Changes to a minibinder against a Pasteurellaceae ankyrin repeat protein

The starting design was a helical minibinder of 66 residues, modelled against an ankyrin repeat domain-containing protein from Pasteurellaceae, possibly a single domain of it. Every structure and every statement about binding here came from computation, and nothing was measured.

Target: MIFYTLLNAGADPNIPNQDNLIPLRMCIRYPERLDLLELMLKKGGDVHYFNGQFELIEGMRKYNGNKPEFKAVIELLEKYA

Starting design: MSDIEKANALYKAGKYEESLKLLVKVIREAKTKKERAEAANAFAFYLLGPPPIDPKKAQPFVDKLN

Folding the sequences together gives this model.
């Protein structure tokens, strides 16, 4: 609800914060909130967003691919890759 | 100092209601899509943290955007 309202108010899912992290990347901190993650993806959040070192989905595959808590997150990101 | 920069300083100081109130003002008064997007994104980032703002406490400010 809140994030849907912010997106309708003009939020852009690909504008990064000062650490060069887009909202989609920040949502990954909450791996149980697949509803929030999918909202960002459906609104155009970029799974290939380059943070200066690697694309978001590349980093997830490499550093979190073997972590059970991120399995559903990675599957959802791959669906939009 | 821009209003978005002021909102960030308020957030860092733990003055969450003041920060969100200012962002609502910026979003409603924005003259460009860029300024509106930057303010709405700042609001979203404060909800995501760290530290995250409690969504229940943020909701009254979000309601002002409808």

The binder's helix 3 lay across the target. Its Arg36, Ala40 and Asn41 met the target's stretch from Ala9 to Ile15, while its Phe43, Ala44 and Leu47 faced the target's Ile2, Phe3 and Leu6. Binder Phe45 and Leu48 covered a patch running from target Pro16 to Tyr30, and binder Pro50, in the following loop, rested on target Arg29. From helix 4, Gln59, Val62 and Leu65 reached the target's Ile2, Thr5 and Ala9.

Candidate 1. With Leu48Ala, predicted binding was much weaker than for the starting design. In helix 3, the leucine had lain against target Phe3, Met26, Cys27 and Tyr30, with its backbone hydrogen-bonded to Arg29 and Tyr30. The variant could not be placed reliably on the target, probably because a methyl group left this hydrophobic pocket largely empty.

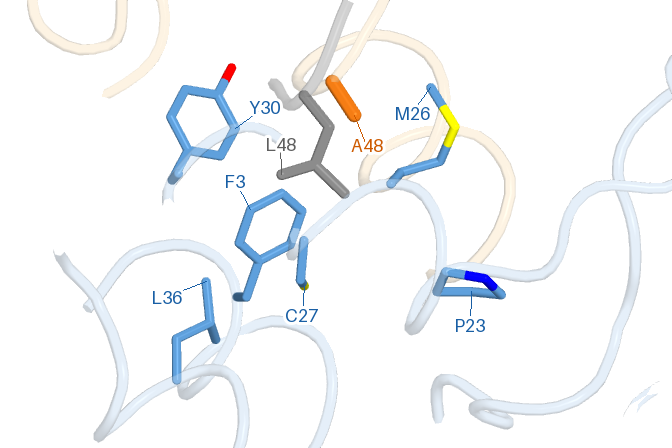
Leu48Ala is shown near target Phe3, Met26, Cys27 and Tyr30, with the old side chain gray, the new one orange and target residues blue. In every panel, a dashed line is a polar contact in that particular model; only those that persist from model to model count as bonds in the text.

Candidate 2. Phe45Arg, Pro50Leu and Pro52Lys together were predicted to bind far worse. Phe45 had covered target Pro16, Asn17, Ile22, Pro23 and Met26, while the two loop prolines had met target Arg29 and, faintly, Tyr30. No dependable arrangement emerged. Burying a charge in place of the ring was a plausible cause, but losing the prolines could also have loosened the loop.

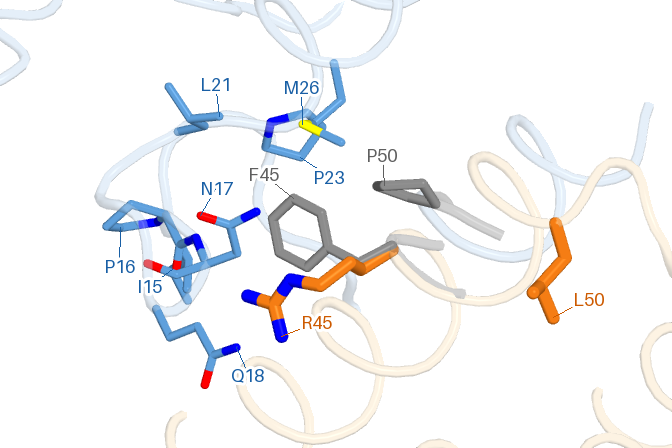
Phe45Arg and Pro50Leu are overlaid on the earlier design's pose, with target Pro16, Asn17, Pro23 and Met26.

Candidate 3. Leu47Phe sharply reduced predicted binding. The ring kept the leucine's contacts with target Ile2 and Phe3 and added Leu6. However, binder Leu48 gained target Pro23 while losing its side-chain contact with Tyr30 and its backbone bond to Arg29, and binder Gln59 left target Ile2. The bulkier residue seemed to have shifted its neighbors out of place.

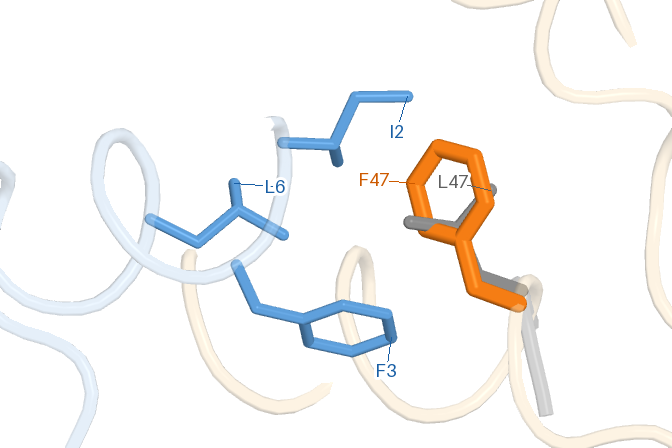
Leu47Phe is shown beside target Ile2, Phe3 and Leu6.

Candidate 4. The combination of Ala40Val, Pro52Trp and Gln59Met was predicted to destabilize the complex severely. The original residues had touched target Ala11, Tyr30 (only just) and Ile2, respectively, and the variant's position was left uncertain. Valine may have crowded the close approach of helix 3 to target Ala11, though no change was tested alone.

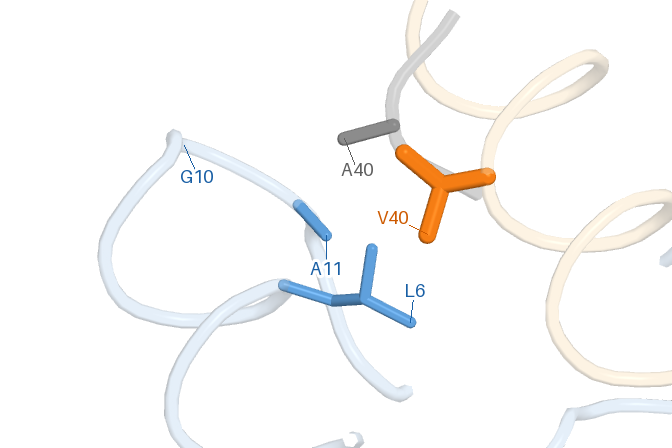
Ala40Val is shown with target Leu6, Gly10 and Ala11.

Candidate 5. Ala37Met made predicted binding weaker. The alanine in helix 3 had only grazed the target loop of Gly10, Ala11, Asp12 and Ile15, whereas methionine pressed against Gly10, Asp12 and Ile15. Binder Asn41 lost both its contact and its hydrogen bond with target Ile15, and binder Leu48 lost its bond to target Arg29. The added bulk apparently displaced more useful interactions than it supplied.

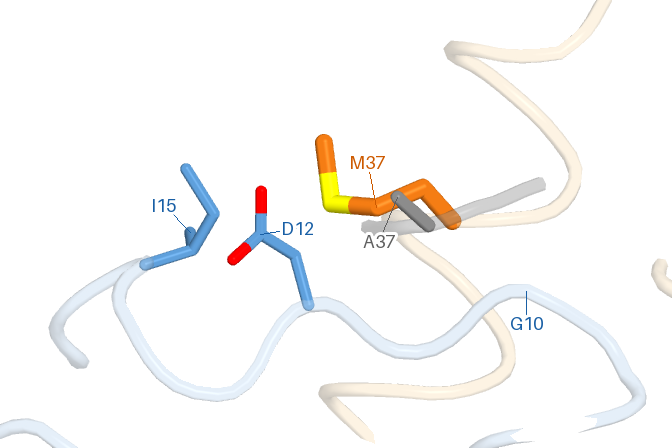
Ala37Met is shown next to target Gly10, Asp12 and Ile15.

Candidate 6. Ala40Leu, Asn41Asp and Leu48Met, all in helix 3, left predicted binding greatly reduced. Asn41 had hydrogen-bonded to the backbone of target Asp12 and Ile15, and the modelling found no convincing fit for the variant. Aspartate lacks the amide's hydrogen-bond donor and would bring a like charge near target Asp12. Crowding at target Ala11 or altered packing near target Phe3 could equally have contributed.

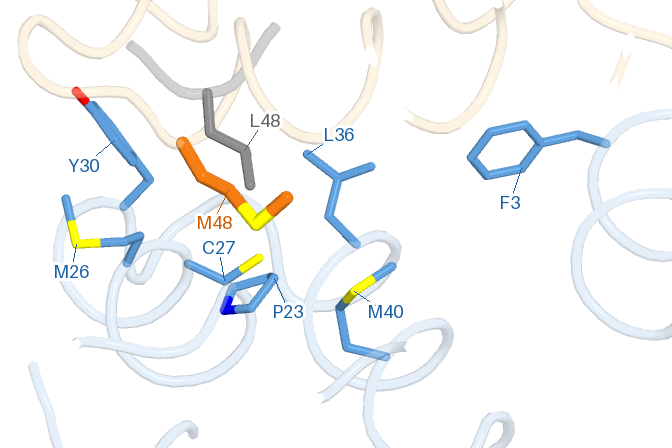
Leu48Met is shown among target Phe3, Met26, Cys27 and Tyr30.

Candidate 7. Arg36Tyr was predicted to bind much worse. The arginine, early in helix 3, had leaned on target Ala9, and with tyrosine the binder had no clear placement. A flexible, positively charged chain may suit the end of this target helix better than a rigid ring, but so modest a contact did not explain the size of the loss.

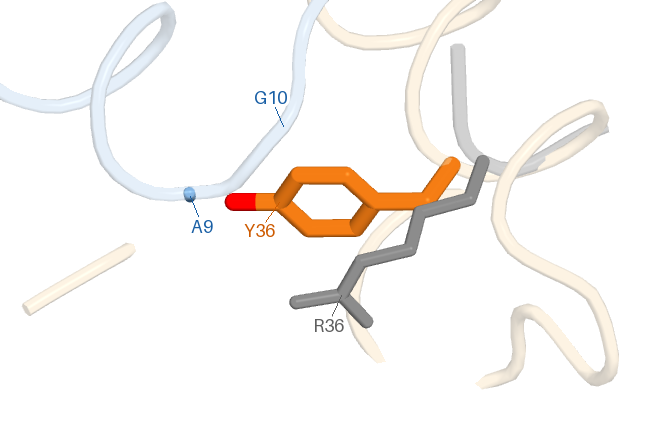
Arg36Tyr is shown near target Ala9 and Gly10.

Candidate 8. After Glu17Asp, predicted binding was stronger. Neither residue at this helix 2 position kept up any contact with the target, although binder Asn41 now also lay against target Asp12. The effect was presumably indirect, and the contacts offered little explanation. The change was carried forward in the new running best.

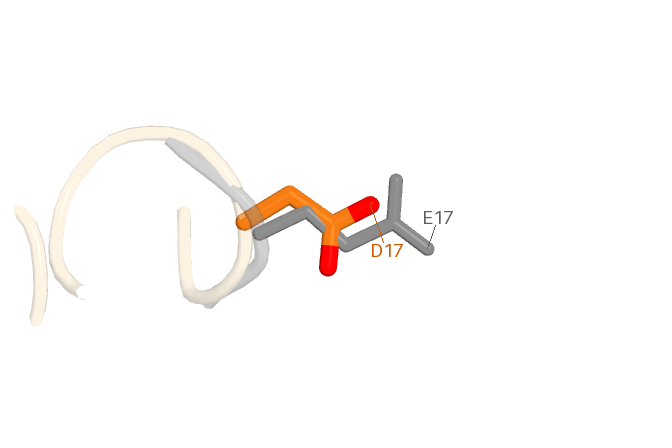
Glu17Asp is shown with no target residue close enough to be drawn.

Candidate 9. Pro55Glu left predicted binding essentially unchanged. The proline in helix 4 had scarcely reached target Ile2. Glutamate settled against it and formed a salt bridge with target Arg33, and binder Leu47 also gained contact with Ile2. An exposed ion pair may earn little more than it costs in lost hydration. The change was not kept.

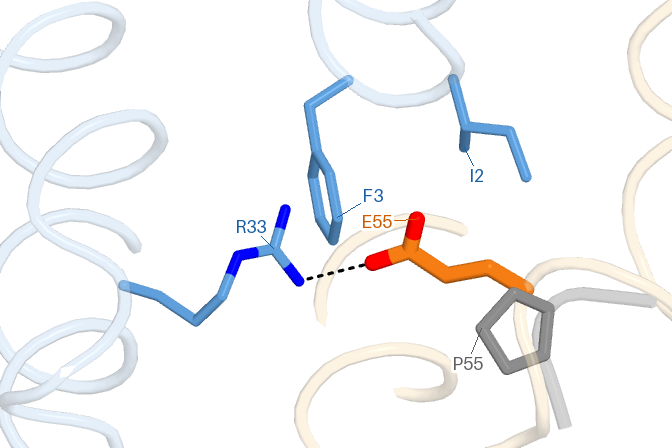
Pro55Glu is shown with target Ile2, Phe3 and Arg33.

Candidate 10. With Phe43Leu, predicted binding stayed about level with the running best. Leucine preserved this helix 3 position's contact with target Leu6, while binder Leu47 gained target Ile2 and binder Val62 gained target Leu6. The site appeared to accept a large hydrophobic group without needing a ring. Phe43 was retained.

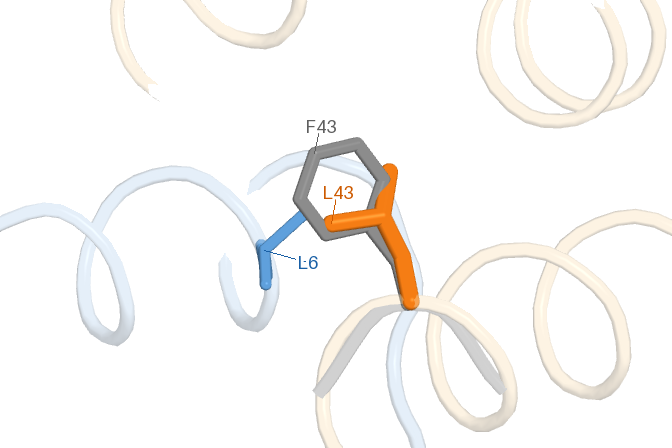
Phe43Leu is shown against target Leu6.

Candidate 11. Leu48Ile was predicted to destabilize the complex markedly. Isoleucine still met target Phe3, Met26 and Tyr30 and kept the backbone bond to Tyr30, but it no longer reached Cys27. At target Ile2, binder Leu47 gained contact and binder Gln59 lost it. Taken with the alanine result, this suggested that the pocket needed leucine's reach, which an isomer branching nearer the backbone could not supply.

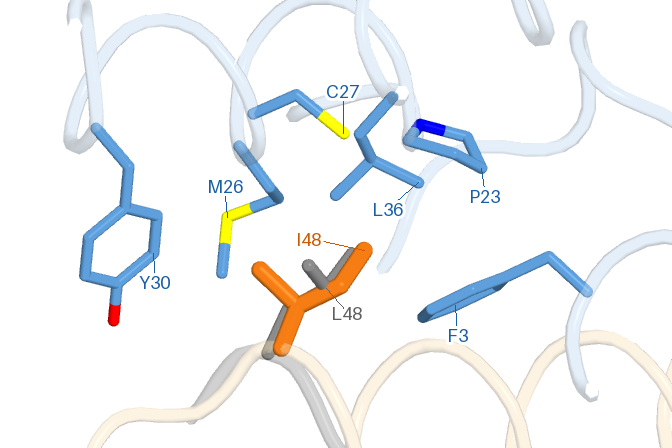
Leu48Ile is shown among target Phe3, Met26, Cys27 and Tyr30.

Candidate 12. Arg36Gln, Ala37Val and Asn41Met gave far weaker predicted binding. All three sat where helix 3 met the target's Ala9 to Ile15, and the variant found no trustworthy docking position. Methionine could not reproduce the asparagine's hydrogen bonds, valine added bulk and glutamine removed a charge, so the cause could not be singled out.

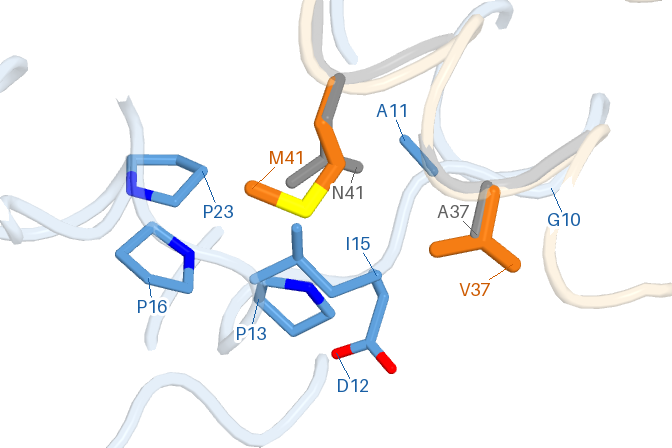
Asn41Met and Ala37Val are overlaid on the earlier design's pose, with target Gly10, Ala11, Asp12 and Ile15.

Candidate 13. The design carrying Asn41Arg, Phe43Ile and Leu48Met was predicted to bind far worse. The changes affected the hydrogen bonds to target Asp12 and Ile15, the contact with target Leu6 and the pocket by target Cys27, and the complex could not be modelled with confidence. Arginine can donate hydrogen bonds but was perhaps too long for asparagine's place. Its share of the loss remained unknown.

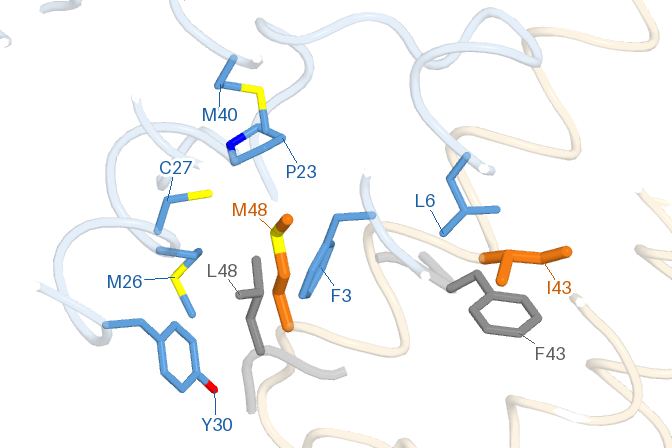
Leu48Met and Phe43Ile are shown with target Phe3, Leu6, Met26, Cys27 and Tyr30.

Candidate 14. Glu38Leu improved predicted binding. The glutamate in helix 3 had made no lasting contact, and leucine just brushed target Ile15. A nonpolar neighbor may have suited that isoleucine better, and leucine favors helices, but the contact was too light to settle the reason. This design, with Asp17 and Leu38, became the running best.

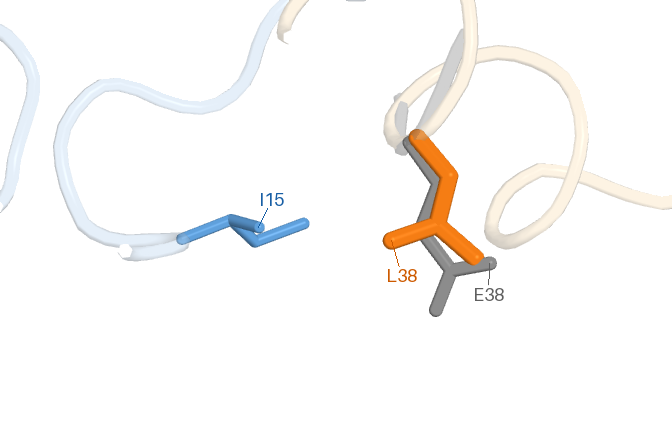
Glu38Leu is shown near target Ile15.

Candidate 15. Under Phe45Met, predicted binding was much reduced. Methionine held on to target Asn17, Pro23 and Met26 but gave up Pro16 and Ile22, and binder Leu65 came away from target Ala9. Hydrophobicity alone seemed insufficient here, as the patch probably needed the breadth of a flat ring.

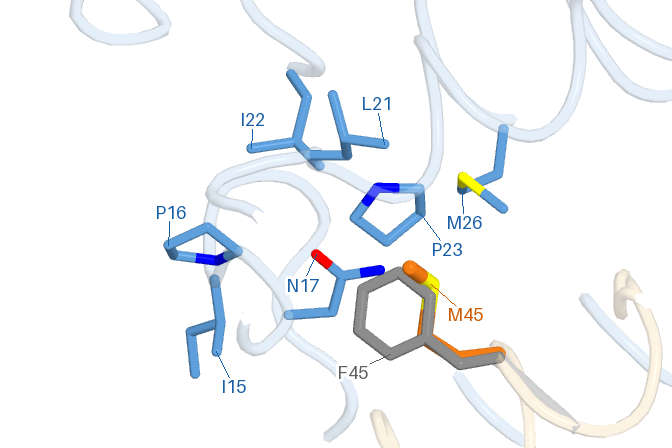
Phe45Met is shown with target Pro16, Asn17, Ile22, Pro23 and Met26.

Candidate 16. Ile27Leu, Ala37Val and Leu47Ile were together predicted to bind much worse. Position 27, in helix 2, still skimmed target Ala9, position 37 still skimmed the adjoining target loop, and position 47 still met target Phe3. Contact with target Gly10 passed from binder Arg36 to Ala40, and binder Leu65 lost target Ala9. These small shifts did not account for the loss, though adding two β-branched residues may have strained helix 3.

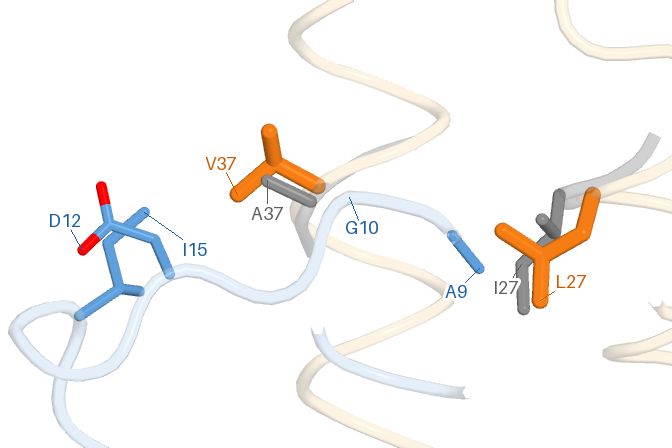
Ala37Val and Ile27Leu are shown with target Ala9, Gly10, Asp12 and Ile15.

Candidate 17. Pro55Glu, now made alongside Leu38, again left predicted binding about the same. As before, a faint touch on target Ile2 became a firm contact, a salt bridge formed with target Arg33, and binder Leu47 reached Ile2. The ion pair thus recurred without a clear benefit, and the running best stood.

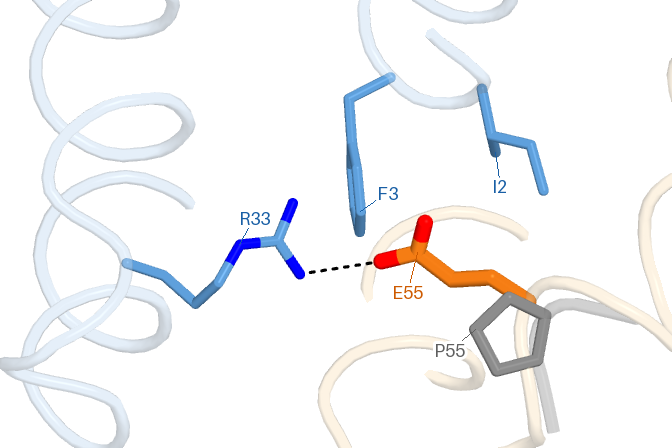
Pro55Glu is shown beside target Ile2, Phe3 and Arg33.

Candidate 18. With Arg36Lys, Leu47Ser and Pro50Ala, predicted binding was far weaker. The original residues had rested on target Ala9 and Gly10, Phe3, and Arg29, respectively, and no reliable binding mode remained. Lysine preserved the charge, but serine removed hydrophobic cover from target Phe3 and alanine could have freed the loop. Any of the three might have mattered.

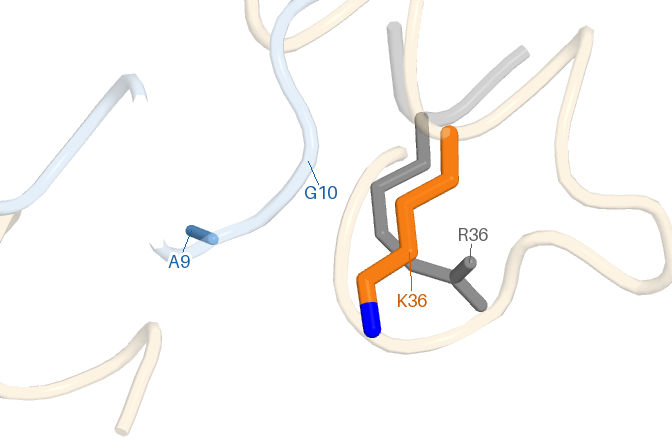
Arg36Lys is shown near target Ala9 and Gly10.

Candidate 19. Ala44Ile, Pro55Glu and Val62Ala together were predicted to stabilize the complex. In helix 3, Ala44 had touched only target Phe3, whereas isoleucine also reached Leu6, Leu7, Pro23 and Met40. Glu55 again met target Ile2 and paired with Arg33, and the smaller Ala62 in helix 4 kept target Ile2 but lost Thr5. Binder Leu47 gained target Ile2 as Gln59 lost it. Since Pro55Glu alone had been neutral, filling a hydrophobic hollow with Ile44 was a plausible source of the gain, but neither it nor Ala62 was tested alone. All three changes were kept.

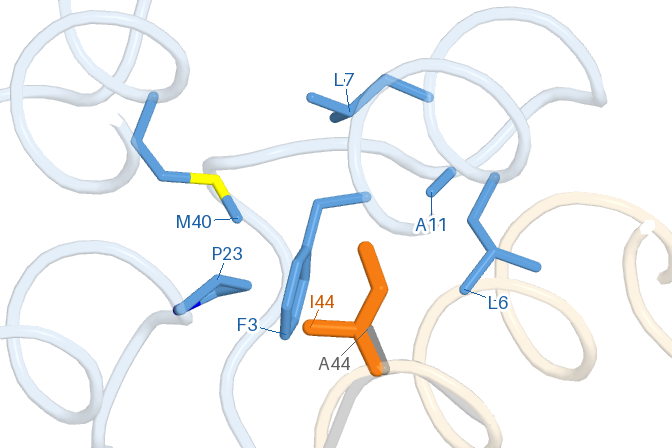
Ala44Ile is shown among target Phe3, Leu6, Leu7, Pro23 and Met40.

Candidate 19 was the best design overall, carrying Glu17Asp, Glu38Leu, Ala44Ile, Pro55Glu and Val62Ala. Its interface was modelled with confidence, and it was predicted to bind far better than the starting design.

Final design: MSDIEKANALYKAGKYDESLKLLVKVIREAKTKKERALAANAFIFYLLGPPPIDEKKAQPFADKLN

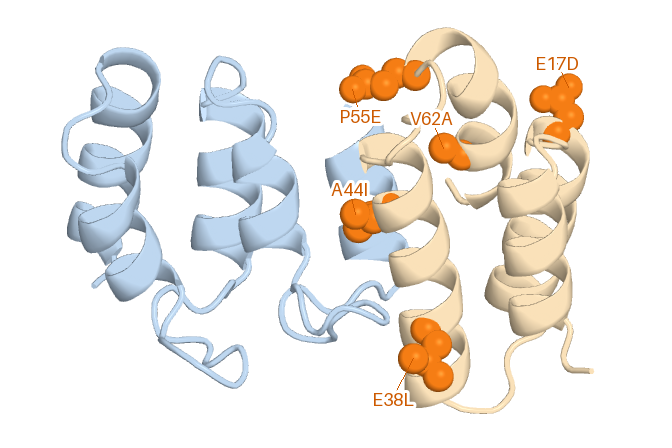
The final complex is shown with the target pale blue, the binder pale orange and the side chains that differ from the start as orange spheres.

For this target, the predictions favored a closely fitted hydrophobic face on binder helix 3. That meant an aromatic ring at 45 over target Pro16, Ile22 and Pro23, leucine at 48 reaching target Cys27, and leucine at 47 against target Ile2 and Phe3. Position 43 accepted phenylalanine or leucine, and the best design extended the face with isoleucine at 44. Beside the target's Ala9 to Ile15, the favored designs kept Arg36, small residues at 37 and 40, and the hydrogen-bonding Asn41, although the evidence for 40 and 41 came only from combined changes. Leu38 and Asp17 helped for unclear reasons, while the salt bridge from Glu55 was neutral by itself.

The predictions argued against shrinking or reshaping Leu48, giving up the ring at 45, placing a ring at 36 or 47, and adding bulk at 37. New contacts were a poor guide when they came at the expense of those made by Asn41 and Leu48.